Side-chain changes in a nanobody against a RelE/ParE family toxin

A lone phenylalanine is the only aromatic residue in a mostly helical site otherwise dominated by alanines, larger aliphatic residues and acidic side chains. The site belongs to the target, a bacterial RelE/ParE family toxin from a type II toxin-antitoxin system.

Target sequence: MRVELSAYVEPDLDEIAAYIAADHPARAVSFIDEIAERFKRIGENPRLYQVRPDIRPDMRLAVHGKYLIMFWILVDSVSIERVVHGSRNLVDLAYPEGHTGNA

Starting nanobody sequence: EVQLQASGGGLVQPGGSLRLSCAASGITFSIFLMSWYRQAPGKQREVVATIFSGGTTLYQDSVEGRFTISRDMAKNTVYLQMNSLKPEDTAVYFCNARLSGSLSDKYWGQGTQVTVSS

Here is the predicted structure of the unmutated complex.
């Protein structure tokens, strides 16, 4: 399936890359390469990832090292919503407009 | 079609300076990051410097303090200012970009030769 990125993903990745680069500049670049490949893998078989309705209805997670990729499946594409450290509050990140639950 | 045009290579004496340019054209989305890579004869291509759209810059240890990556956002052009050049900097230099939107779109420019020779 085609992979689409939300407006939050690239700021998320910039922040992570800056954090990694403080100690390991080359690793920050290879991390971006790995994440891009992981997005491709998600698009190939998105239903292999468990739904996490405790975070948001139809939301799915993929694990990449210490980070989580939050996404859902659309009609003919996969929408990557966030890339975040696994210690973050995932519900807050799943509802950037504020937490009101899914209508 | 996205095209990357790299330029500014040449022959220079040790201790000299060169400035490489990489101009992107045909862009329908913004650029997330741009990098300079280099490949010396018989070696693998390696990343030298990267600049992200948020302004973060990264350098390989061997060039930090001597090379400076910068960006003209209005022109979608990235520069690599190379100072205090050494014979080991001799390589073909390539620019690379990842566009906003999907990150799977990775584009390479043509190489430009840099030769540092006494």
């Amino acid at each position: 399936m085609r992979v689409e990125l939300s407006a939050y993903v690239e700021p998320d990745l910039d922040e992570i890359a800056a954090y990694i680069a403080a100690d390991h500049p080359a690793r920050a670049v290879s991390f971006i390469d790995e994440i891009a490949e992981r997005f491709k893998r998600i698009g190939e078989n998105p239903r292999l990832y468990q739904v996490r309705p405790d975070i948001r209805p139809d939301m799915r997670l993929a694990v990449h090292g210490k980070y989580l990729i939050m996404f859902w499946i659309l009609v003919d594409s996969v929408s990557i919503e966030r890339v975040v450290h696994g210690s973050r509050n995932l519900v807050d990140l799943a509802y950037p407009e504020g937490h009101t639950g899914n209508a | 079609e996205v095209q990357l045009q790299a330029s500014g290579g040449g022959l220079v004496q040790p201790g000299g300076s060169l400035r490489l340019s990489c101009a992107a054209s045909g862009i329908t989305f913004s650029i997330f990051l741009m990098s300079w890579y280099r490949q010396a004869p018989g070696k693998q291509r390696e990343v030298v410097a990267t600049i992200f759209s948020g302004g973060t810059t990264l350098y390989q240890d061997s060039v930090e303090g001597r090379f400076t990556i910068s960006r003209d956002m209005a022109k979608n052009t990235v520069y690599l200012q190379m100072n205090s050049l050494k014979p080991e900097d001799t390589a073909v230099y390539f620019c690379n970009a990842r566009l906003s939107g999907s990150l799977s779109d990775k584009y390479w420019g043509q190489g430009t030769q840099v030769t540092v020779s006494s």

Every structure and every verdict on binding here comes from a computed interface, and none is measured. Numbering runs sequentially along each chain and follows no antibody scheme. Residues belong to the nanobody unless marked as the target's.

The first variant is L33V+Y59F+L103I. In the starting design, L33 in CDR1 rests on target I32, Y59 in CDR2 grazes target P25, and L103 in CDR3 lies against target L5. The combination is predicted to be helpful and becomes the current lead. V33 has no lasting contact, F59 and I103 keep their predecessors' partners, and S104 now meets target K40. A smaller residue at 33 may let the loops settle differently, but no single change can be credited.

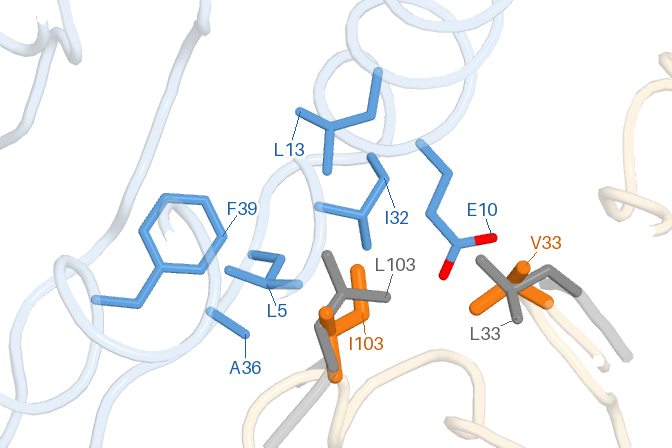
L103I and L33V near target L5, L13 and I32, with old side chains in gray, new ones in orange and target residues in blue. Only one of the repeated predictions is pictured each time, with dashes for its possible hydrogen bonds; the text follows the consensus of the predictions, so the two can differ.

F32M replaces a CDR1 ring that lies against target E10 and L13. It is predicted to be very harmful. Methionine reaches the same residues and S53 gains a hydrogen bond to target E10, while S104 leaves target K40. A flexible chain probably fills this space less well than a broad, rigid ring.

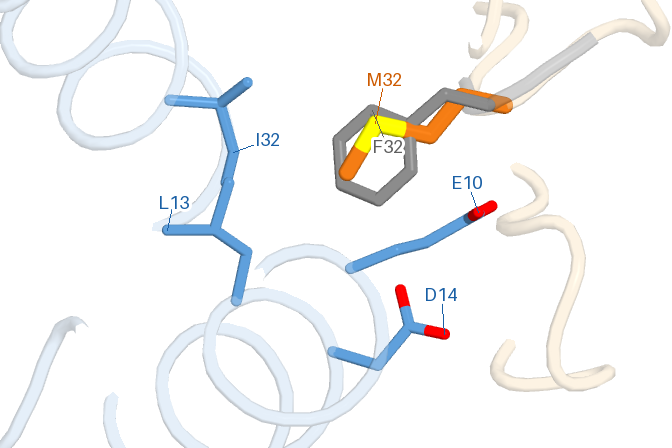
F32M beside target E10 and L13.

I103L restores the original leucine where isoleucine touches target L5. The prediction is that it is harmless, with no real gain, so the current lead keeps I103. Leucine also reaches target L5, although S104 loses target K40. Either isomer seems to suit this nonpolar spot.

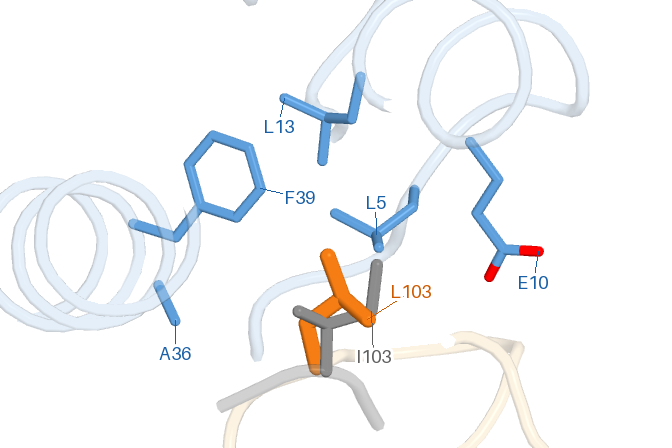
I103L near target L5, A36 and F39.

R98Y+S104I alters two CDR3 residues: R98 forms a salt bridge with target D33, and S104 meets target K40 through packing and a backbone hydrogen bond. The pair is predicted to be harmless but no improvement, and is not kept. Y98 hydrogen-bonds to target D33 and covers target I32 and A36, while I104 contacts target V3, F39 and K40. The added packing may only offset the polar interactions given up.

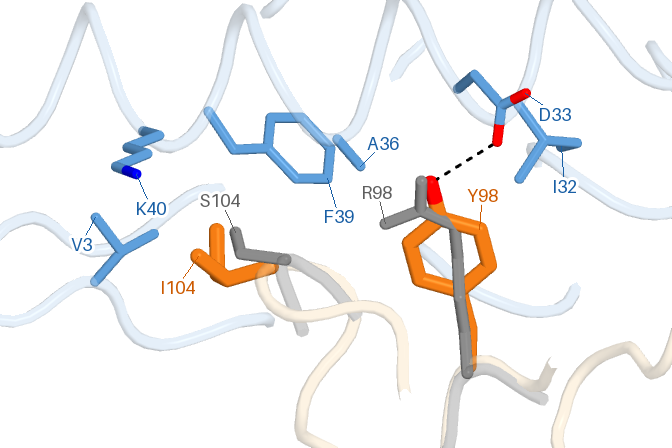
R98Y and S104I with target V3, I32, D33, A36, F39 and K40.

R98M changes only the arginine that pairs with target D33. This is predicted to be harmful. Methionine lies along target I32, D33 and A36, and target D14 gains packing from F52 and a hydrogen bond from T56. Unlike arginine or tyrosine, methionine offers target D33 no hydrogen bond, which may explain the decline.

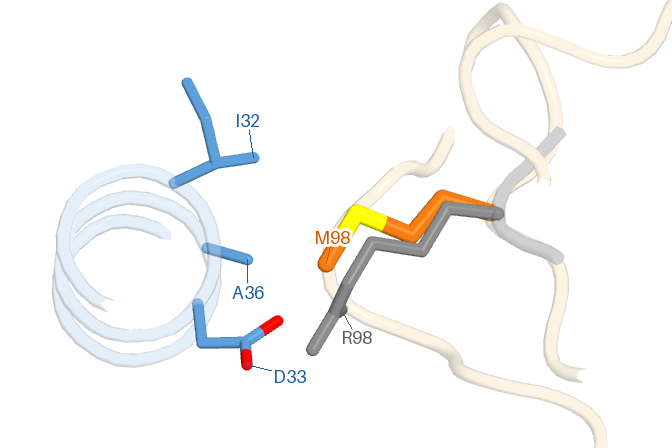
R98M beside target I32, D33 and A36.

F32V returns to the ring over target E10 and L13, and is predicted to be very harmful. Valine touches target E10 but not L13, and S100 loses its hydrogen bond to target E10. Together with F32M, this suggests that the position needs the size and shape of phenylalanine as well as its hydrophobicity.

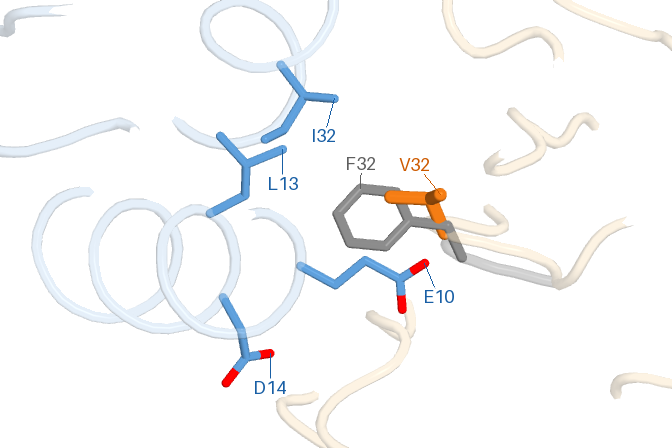
F32V near target E10 and L13.

In F52Y+L58R+S100N, the outgoing F52 sits on target A17 and I32, L58 covers target A21, and S100 hydrogen-bonds to target E10. Together the changes are predicted to be very harmful. The nanobody can no longer be placed reliably, so its new contacts are unknown. Polar groups may be unwelcome where CDR2 meets nonpolar surface, but the three effects cannot be separated.

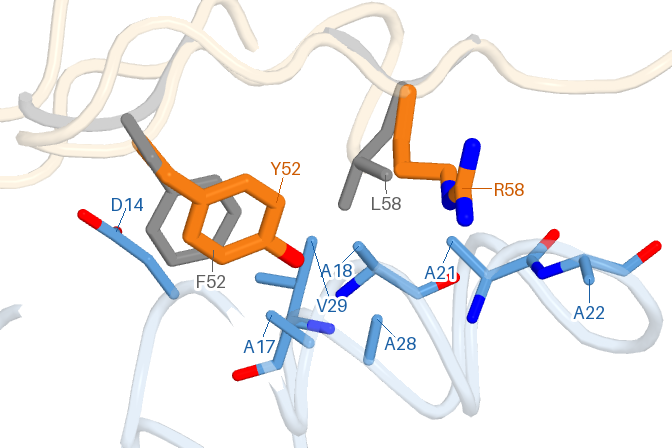
F52Y and L58R laid onto the earlier pose, near target A17, A21 and V29.

S53D changes a CDR2 serine that only brushes target D14. It too is predicted to be very harmful, and no dependable binding arrangement emerges. A likely cause is repulsion between the new carboxylate and target E10 and D14.

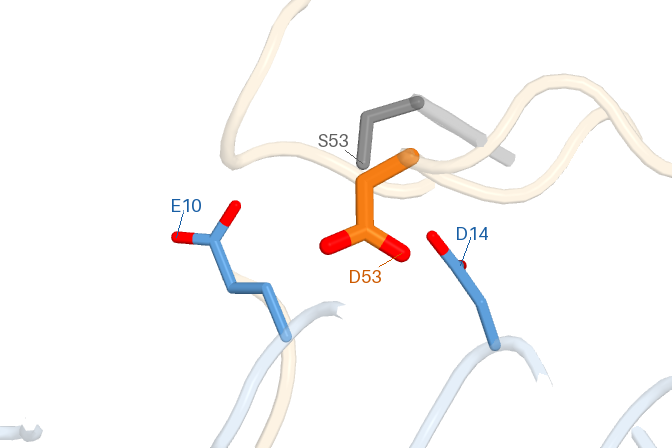
S53D laid onto the earlier pose, beside target E10 and D14.

L58G+K106H replaces the leucine on target A21 and the CDR3 lysine that forms a salt bridge with target D33. The predicted effect is very harmful, leaving the nanobody's position uncertain. Glycine has no side chain to pack and histidine is mostly uncharged, so either change could be responsible.

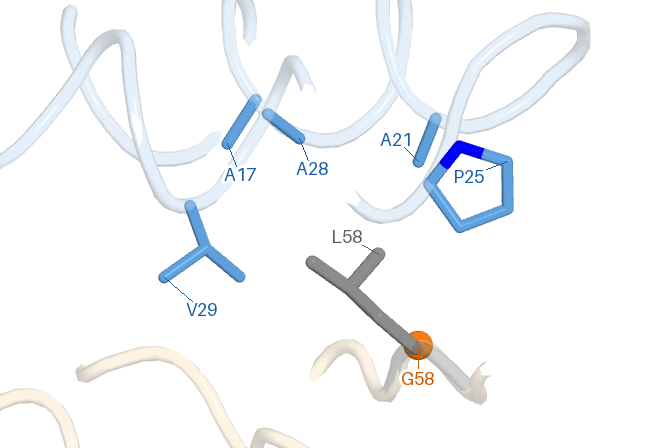
L58G laid onto the earlier pose, near target A21, P25 and V29.

L58I exchanges the same leucine on target A21 for its isomer. The change is predicted to be helpful and joins the current lead. Isoleucine keeps target A21 and also reaches target P25, so branching nearer the backbone appears to fit this nonpolar patch better.

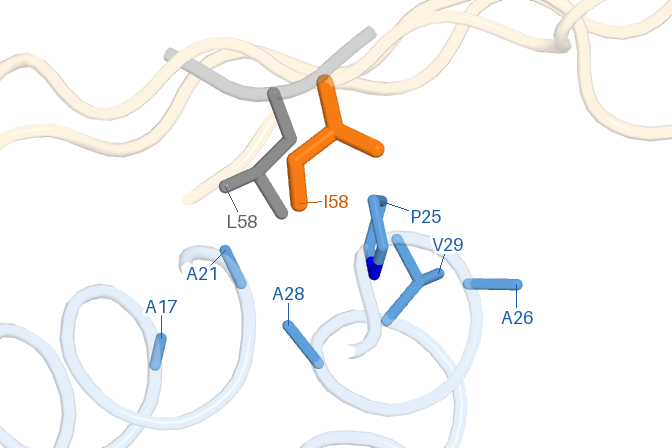
L58I near target A21 and P25.

S102A alters a CDR3 serine with no persistent contact. Predicted to be harmless, it leaves things about where they were and is not retained. Alanine merely skims target E10, consistent with a peripheral position.

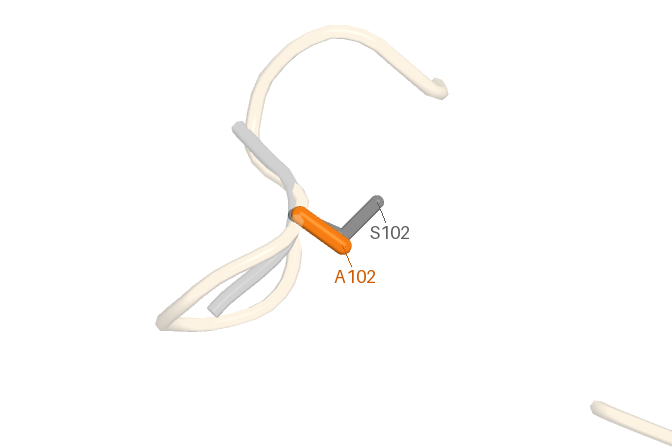
S102A, with no target residue close enough to be drawn.

R98Y+I103L brings together two earlier changes. In the current lead, R98 pairs with target D33, and I103 touches target L5, E10 and L13. The variant is predicted to be helpful, and both changes are carried forward. Y98 hydrogen-bonds to target D33 while lying on target I32 and A36, and L103 contacts target L5, A36 and F39. Neither change brought a gain in its earlier setting. They may complement each other around target A36, although the current lead has also acquired I58 since then.

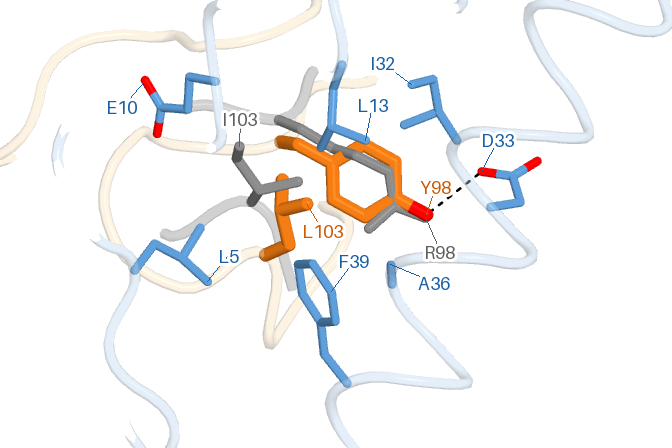
R98Y and I103L with target L5, I32, D33, A36 and F39.

F59Y+K106R changes a ring at the fringe of target P25 and the lysine paired with target D33. This pair is predicted to be harmful. Both new residues keep those contacts, and I58 adds target V29, so the contacts do not explain the result.

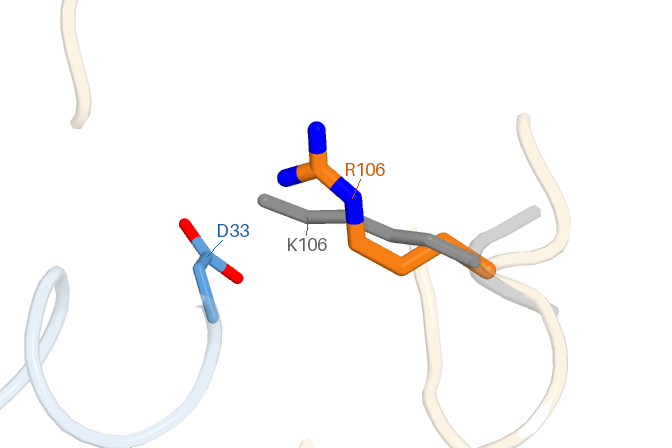
K106R beside target D33.

G55H+S102A+K106R involves G55, which lightly touches target D14, S102, now just reaching target L5, and again the lysine on target D33. The set is predicted to be harmful. These contacts persist, and target K40 gains a backbone hydrogen bond with S104 and a salt bridge with D105, which leaves the decline unexplained. Suspicion falls on K106R, shared with the previous variant, but it is not tested alone.

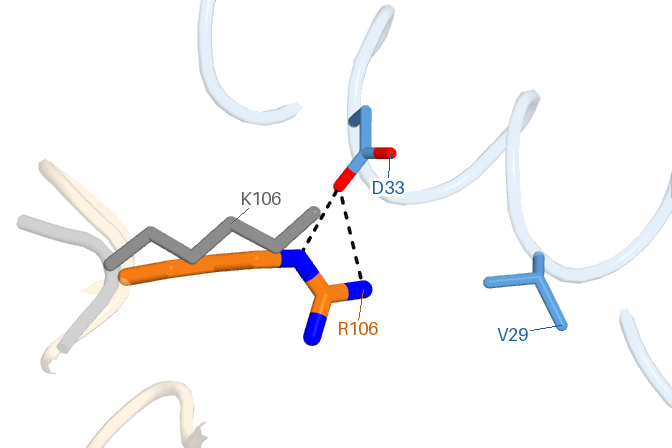
K106R near target V29 and D33.

F52Y adds a hydroxyl to the CDR2 ring lying against target D14, A17 and I32. On its own it is predicted to be very harmful. No trustworthy placement remains, perhaps because the hydroxyl finds neither room nor a partner. This change could also suffice to explain the earlier triple variant containing it.

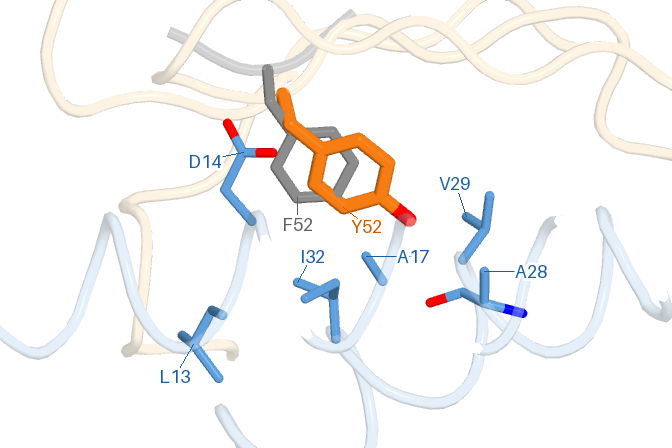
F52Y laid onto the earlier pose, near target D14, A17 and I32.

I58P+S100Y replaces the isoleucine on target A21 and P25 and the serine hydrogen-bonded to target E10. The result is predicted to be harmful. Proline retains only target P25, and tyrosine leans on target E10 without the hydrogen bond. Target D14 trades F52 and T56 for F32 and S53, and framework V47 loses target A26. Lost packing and lost hydrogen bonding may both contribute.

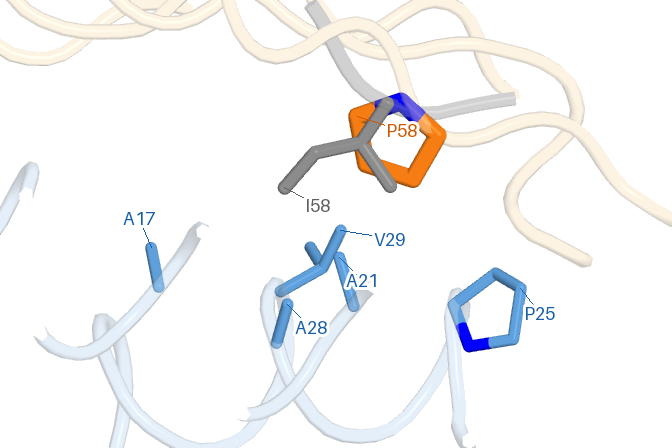
I58P near target A21 and P25.

The best design overall is the one produced by R98Y+I103L. With position 103 back to leucine, it differs from the start by L33V+L58I+Y59F+R98Y. It is predicted to be a large improvement on the start, although confidence in its modelled interface is only moderate.

Final nanobody sequence: EVQLQASGGGLVQPGGSLRLSCAASGITFSIFVMSWYRQAPGKQREVVATIFSGGTTIFQDSVEGRFTISRDMAKNTVYLQMNSLKPEDTAVYFCNAYLSGSLSDKYWGQGTQVTVSS

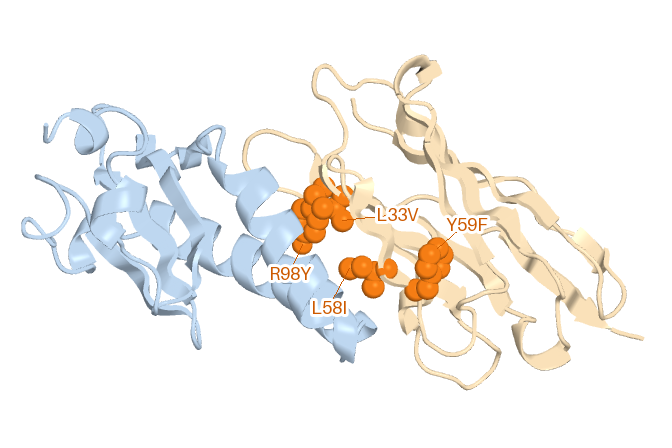
The whole final complex, with the target in pale blue, the nanobody in pale orange and side chains that differ from the start as orange spheres.

Against this target, the predictions favor a nonpolar core built on two phenylalanines, F32 over target E10 and L13 and F52 over target D14, A17 and I32. They favor isoleucine at 58 for target A21 and P25, and tyrosine at 98 together with leucine at 103 for the surface around target A36 and F39. The target's acids each have polar partners in the best model: S100 and the G101 backbone for target E10, T56 and the G54 backbone for target D14, and Y98 and K106 for target D33. The predictions argue against methionine or valine at 32, tyrosine at 52, aspartate at 53 and methionine at 98. Less certainly, because these changes come only in combinations, they also discourage replacing S100 or K106, or putting glycine, proline or arginine at 58.